The target was a bacterial integron gene cassette protein.

Target sequence: MAIRKKKRRKITVNKRPFTWWVSDDKDSPDIVLRVFSEDKKFIVSYHLNQSDAQRFLIVLGKEFPGLVNAGSGWMRVQCPKWESDSTITPANVRQLIKWCLFEERPLIQLNWKGEIVEEKKQISAESVQE

Starting binder: HEDDQFMRLMIEFFQENIDDMTDDQLEFFLDFMEEFTSMSDSERARLDYDQYKEEFKREFFPLGQ

Predicted structure:
């Protein structure tokens, strides 16, 4: 198997260094942005071009403010869209980092398979309809 | 059931080793796990997990040099 070298890029947000790259699969619609802090406590993956109803981040690291037990289950959290035109710019990455680490926001979390576990309280009477 | 066990094993390995991973190891680990999580339930049920773990080790550890 030929492993193609990814172009890793650096960005500093609020005086904190991060590395990011995009996994390009030329024959797949799944473009994956990966971002991690230099200390490797913040690590997320984000698939571009997700539908508004199902858009999520995958939280892999232990640092994710507002998320209980971050990193312990590779949970998914519902998130905004940052990209336009199916590309990721450094400005988009900065916005993603700020949303994850430096903003307060309500979080809706799913397990690694995308299944709702405890965070379906708003429609708990209809939870089995899934 | 075995896919959840494997996932837990891999998450534990990740948490125990992340501080010592090279950037190449991290990239491979994430790509490997992306492949695993993208499989259907039936594809994961057909895996030989002992062989799959050995495949991971064979590629992951050399990237630490």
């Amino acid at each position: 198997m030929a492993i193609r070298k990814k172009k890793r890029r650096k960005i500093t947000v609020n005086k904190r260094p991060f590395t990011w790259w995009v996994s390009d699969d030329k024959d797949s619609p799944d473009i994956v942005l990966r971002v991690f802090s230099e200390d490797k406590k913040f690590i997320v993956s984000y698939h571009l071009n997700q539908s508004d109803a199902q858009r999520f981040l995958i939280v892999l690291g232990k640092e994710f403010p507002g998320l209980v037990n971050a990193g312990s289950g590779w949970m998914r959290v519902q998130c905004p869209k940052w990209e336009s035109d199916s590309t990721i710019t450094p400005a988009n990455v900065r916005q993603l980092i700020k949303w994850c680490l430096f903003e307060e926001r309500p979080l809706i979390q799913l397990n690694w398979k995308g299944e709702i576990v405890e965070e379906k309280k708003q429609i708990s009477a209809e939870s089995v309809q899934e | 059931h075995e896919d959840d066990q494997f996932m837990r094993l891999m998450i534990e390995f990740f948490q125990e080793n992340i501080d010592d991973m090279t950037d190449d190891q991290l990239e491979f680990f994430l790509d490997f796990m992306e492949e695993f999580t993208s499989m259907s339930d039936s594809e994961r049920a057909r895996l030989d997990y002992d062989q799959y773990k050995e495949e991971f080790k064979r590629e992951f550890f050399p990237l630490g040099q």

All structures and effects on binding were computed rather than measured.

## Round 1: Ile18

Valine in place of the binder's Ile18 left predicted binding about the same. Isoleucine, in helix 1, had touched target Lys40 and Ile43, whereas valine reached only Lys40. Binder Asp19 gained a salt bridge to target Lys41, perhaps in compensation. The starting binder remained the parent sequence.

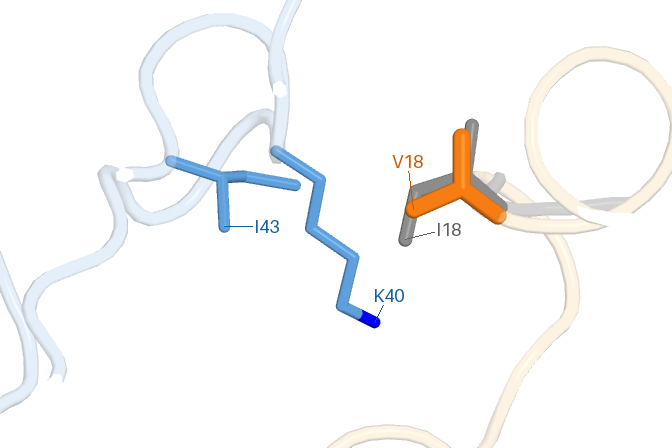
Ile18 (gray) and its valine replacement (orange), with target Lys40 and Ile43 (blue). Dashes in these pictures mark polar contacts in a single prediction; the discussion ignores those that don't recur across predictions.

## Round 2: Leu30

With arginine in place of Leu30, in helix 2, predicted affinity decreased. Leucine had rested against target Trp21, Arg34 and Leu60. Arginine touched only Arg34, losing the backbone hydrogen bond to it and bringing like charges together. Repulsion and lost hydrophobic contact probably both contributed, and leucine stayed.

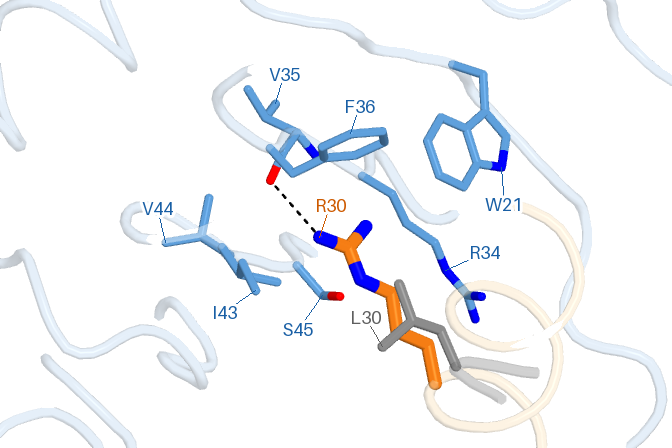
Arginine in place of Leu30, near target Trp21, Arg34, Phe36 and Ile43.

## Round 3: Asp3 and Asp23

Asparagine in place of both Asp3 and Asp23 made predicted binding far weaker. In helix 1, position 3 lost its salt bridge to target Lys113 and its contact with target Trp112, from which binder Asp4, Met7 and Phe36 also disengaged. In helix 2, Asn23 still touched target Arg8 but lacked the backbone hydrogen bond. This round could not separate the two effects, and neither replacement was kept.

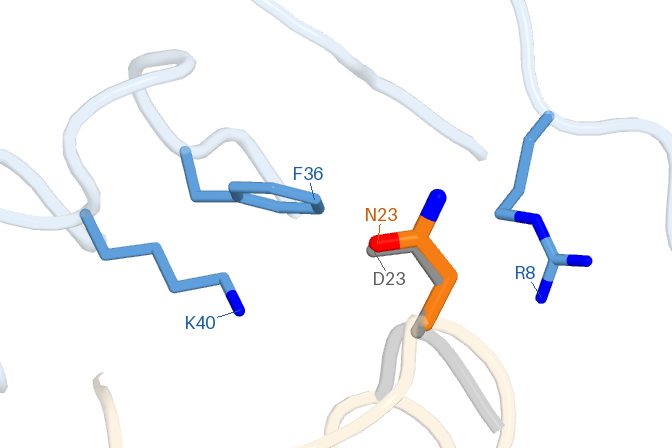
Asparagine in place of Asp23, with target Arg8, Phe36 and Lys40.

## Round 4: Ile11

Tryptophan in place of Ile11, in helix 1, increased predicted affinity. Isoleucine had lain along the target loop of Ser72, Gly73 and Trp74, and the indole extended that footprint to Gly71 and Leu60. A broad ring plausibly suited the exposed backbone of a glycine-rich loop.

Binder Met7 gained a backbone hydrogen bond to target Trp74, and binder Glu34 reached target Ser45 and Ile58, although binder Phe14 and Gln15 lost some contacts. Trp11 entered the parent sequence.

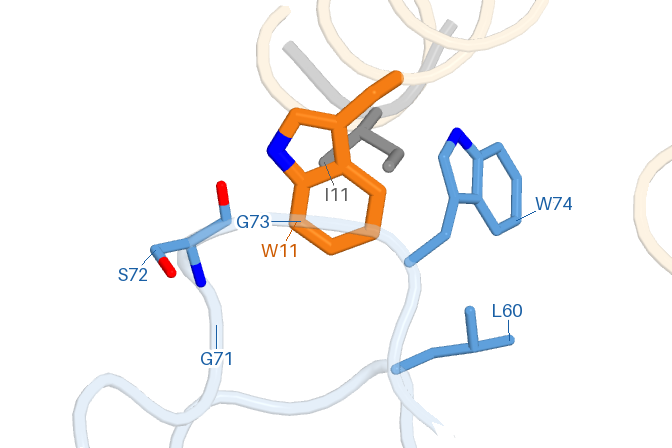
Tryptophan in place of Ile11, with target Leu60 and Gly71 through Trp74.

## Round 5: Asp3

Asparagine in place of Asp3, this time alone, gave weaker predicted binding. The neutral amide made no lasting contact with target Lys113 or Trp112, the binder shifted, and its Asp4 and Met7 again let go of Trp112. The charge apparently helped pin down the start of helix 1, and aspartate was retained.

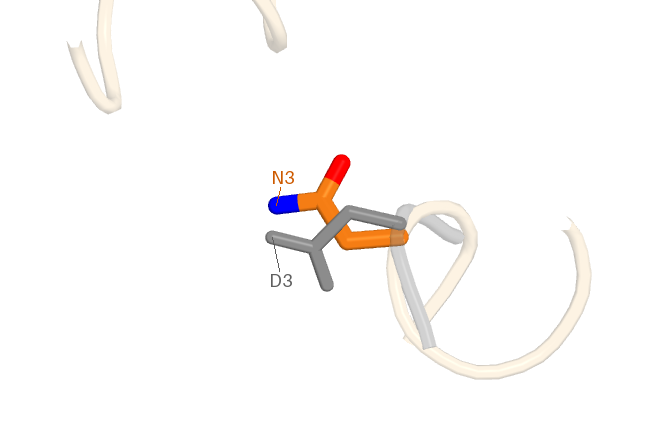
Asparagine in place of Asp3, with the previous binder superimposed on the new pose.

## Round 6: Glu34

With aspartate in place of Glu34, in helix 2, predicted binding was stronger. Both acids formed a salt bridge with target Arg34 and a hydrogen bond with target His47. Aspartate gave up target Ser45 and Ile58 and settled against His47. The shorter side chain may have held its partners at less cost in flexibility. Asp34 was carried forward.

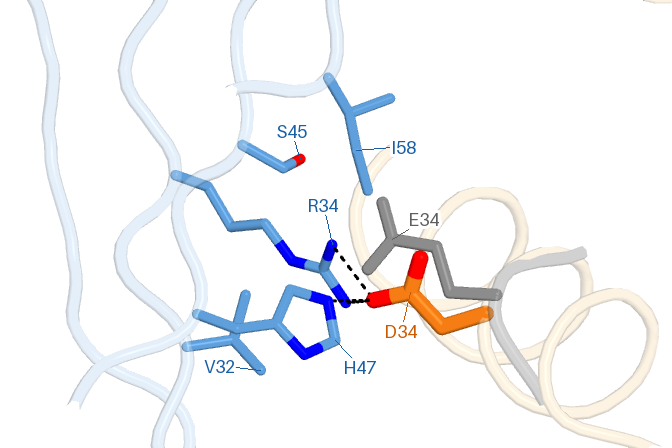
Aspartate in place of Glu34, with target Arg34, Ser45, His47 and Ile58.

## Round 7: Ile18

Valine in place of Ile18, tried on the updated parent sequence, had little effect on predicted affinity. Valine only grazed target Lys40 and Ile43, where isoleucine had sat against both, suggesting that close packing here mattered little. Isoleucine stayed.

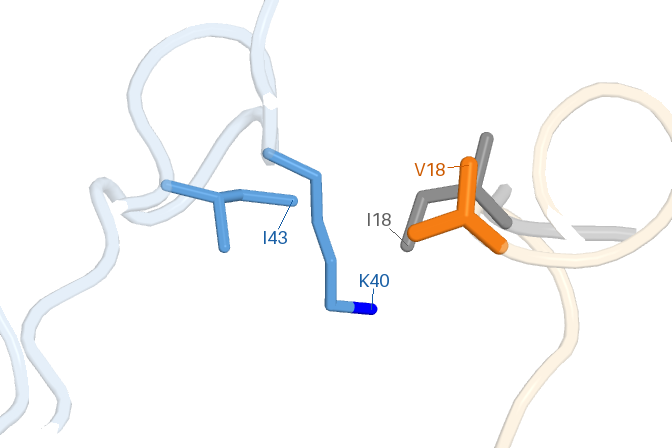
Valine in place of Ile18, beside target Lys40 and Ile43.

## Round 8: Leu30

Tyrosine in place of Leu30 sharply decreased predicted affinity and was dropped. The ring kept leucine's contacts with target Arg34 and Leu60 and added Ile43 and Ser45, but binder Met7 lost its hydrogen bond to target Trp74. Despite touching more of the target, tyrosine may have been too bulky or polar for this spot.

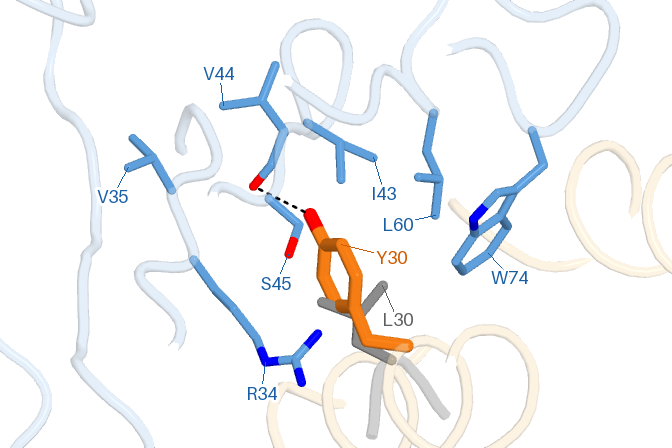
Tyrosine in place of Leu30, among target Arg34, Ile43, Ser45, Leu60 and Trp74.

## Round 9: Met21 and Asp41

Isoleucine in place of Met21, together with valine in place of Asp41, weakened predicted binding. Position 21, in the loop after helix 1, lost its backbone hydrogen bond to target Lys40, possibly because branching constrained the loop. In helix 3, valine could not maintain the salt bridge from Asp41 to target Lys113. Either loss could have been responsible, and both replacements were discarded.

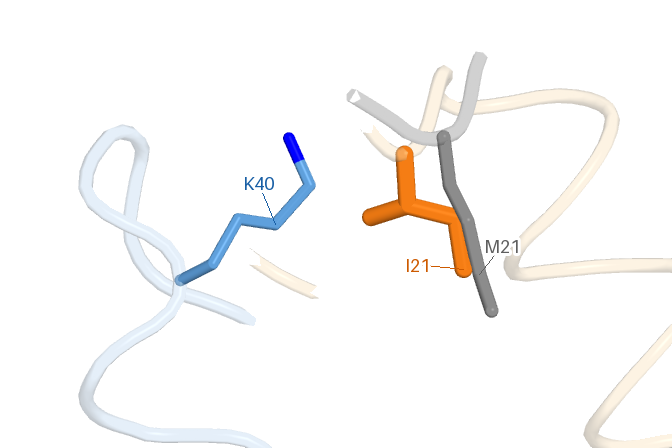
Isoleucine in place of Met21, beside target Lys40.

## Round 10: Arg44

With leucine in place of Arg44, in helix 3, predicted binding was much weaker. Leucine still touched target Trp112 and removed a positive charge near target Lys113, so the contacts did not explain the result. The parent sequence kept arginine.

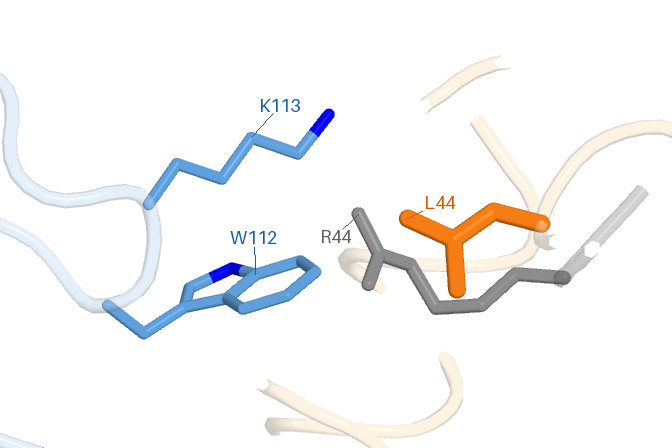
Leucine in place of Arg44, with target Trp112 and Lys113.

## Round 11: Asp24

Glutamate in place of Asp24, early in helix 2, left predicted affinity essentially unchanged. The longer acid exchanged a salt bridge to target Arg8 for one to Lys5, while binder Leu30 traded target Leu60 for Trp21. These looked like even exchanges, and aspartate stayed.

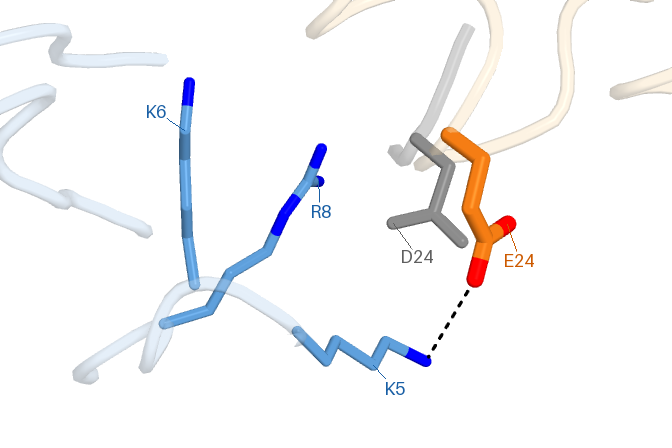
Glutamate in place of Asp24, with target Lys5, Lys6 and Arg8.

## Round 12: Asp24 and Phe36

Proline in place of Asp24 and leucine in place of the binder's Phe36, both in helix 2, greatly decreased predicted affinity. Aspartate had paired with target Arg8, and phenylalanine had touched target Trp112. The variant could not be placed reliably on the target, so its contacts were unknown. Lost charge, a distorted helix or the missing ring could each have mattered, and neither replacement was kept.

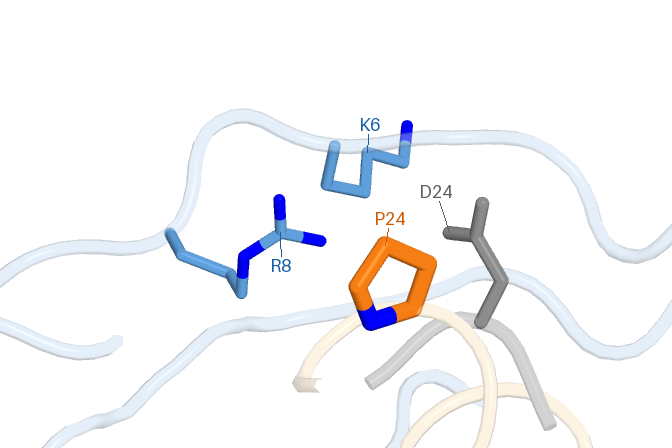
Proline in place of Asp24, with target Lys6 and Arg8.

## Round 13: Leu30

Lysine in place of Leu30 made predicted binding far weaker and was rejected. Like leucine, it touched target Arg34 and Leu60. Binder Trp11 gained a hydrogen bond to the backbone of target Gly71, while binder Met7 lost its bond to target Trp74. Taken with arginine and tyrosine, this suggested that the site disfavored long side chains with polar ends.

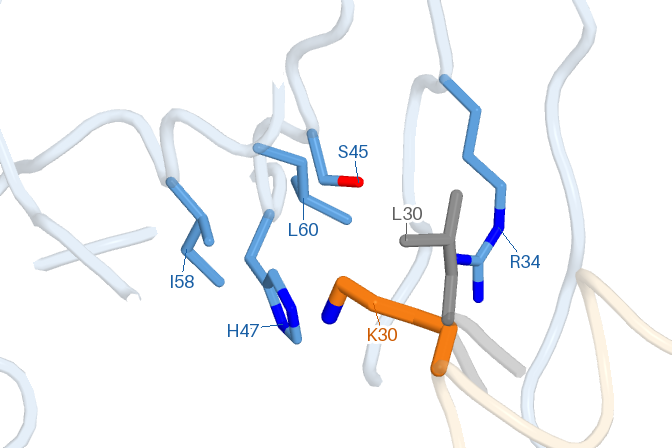
Lysine in place of Leu30, near target Arg34, Ser45, Ile58 and Leu60.

## Round 14: Ile18 and Asp23

With valine in place of Ile18 and alanine in place of Asp23, predicted affinity increased. Val18 lost target Ile43 but added a backbone hydrogen bond to target Lys40. Ala23 preserved both the contact and the backbone hydrogen bond with target Arg8, neither of which needed a carboxylate.

Valine alone had made little difference to this same parent sequence, so the gain presumably came from alanine or from the combination. Both were carried forward.

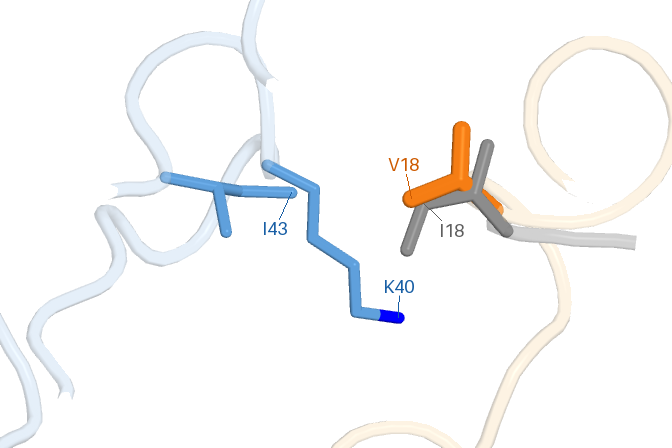
Valine in place of Ile18, with target Lys40 and Ile43.

## Round 15: Trp11

Methionine in place of Trp11 hardly altered predicted binding. It retained target Gly73 and Trp74 but no longer reached Leu60, Gly71 or Ser72. Among other rearrangements, binder Leu30 and Thr37 picked up target Trp74, and binder Phe36 met target Trp112, perhaps offsetting the smaller footprint. Tryptophan remained.

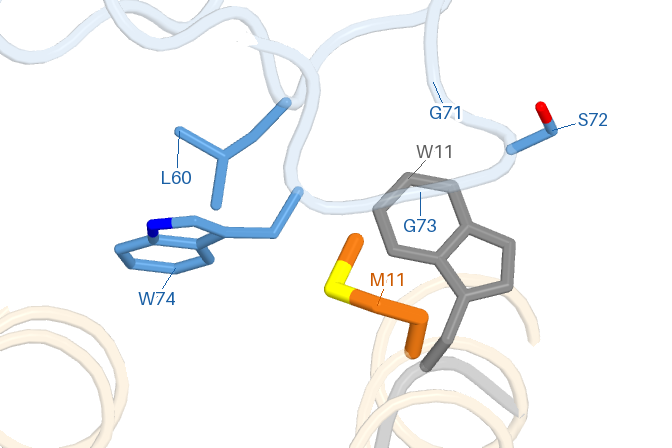
Methionine in place of Trp11, with target Leu60 and Gly71 through Trp74.

## Round 16: Ala23

With threonine in place of Ala23, predicted affinity held about level. Threonine still touched target Arg8, but traded the backbone hydrogen bond for contact with target Phe36, apparently without net benefit. Alanine stayed.

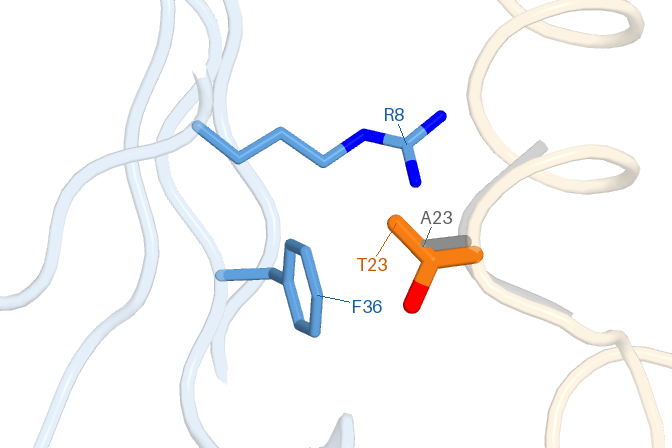
Threonine in place of Ala23, with target Arg8 and Phe36.

## What the predictions favored

The best design came from round 14, carried Trp11, Val18, Ala23 and Asp34, and had far stronger predicted binding than the starting binder.

Final binder: HEDDQFMRLMWEFFQENVDDMTADQLEFFLDFMDEFTSMSDSERARLDYDQYKEEFKREFFPLGQ

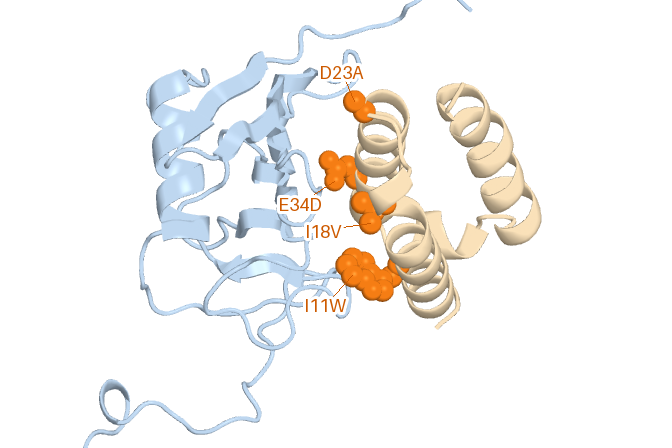
The final complex, with the target pale blue, the binder pale orange and the replaced side chains as orange spheres.

The predictions favored a hydrophobic binder face, with Met7, Trp11, Phe29 and Met33 around target Trp74, and Phe14 and Leu30 against target Leu60. At binder position 11, tryptophan improved on isoleucine, and methionine later did about as well. Position 30 favored a compact, nonpolar leucine over arginine, lysine or tyrosine.

Around that face, binder acids met target bases: Asp3 and Asp41 at Lys113, Asp24 and Glu27 at Arg8, and Asp31 and Asp34 at Arg34. The predictions favored keeping the binder's charge at position 3, the shorter acid at 34 and arginine at 44. Position 24 accepted either acid, 18 accepted isoleucine or valine, and 23 did well with alanine or threonine alongside Val18. Combinations to avoid, on the computed evidence, were Asn3 with Asn23, Ile21 with Val41, and Pro24 with Leu36.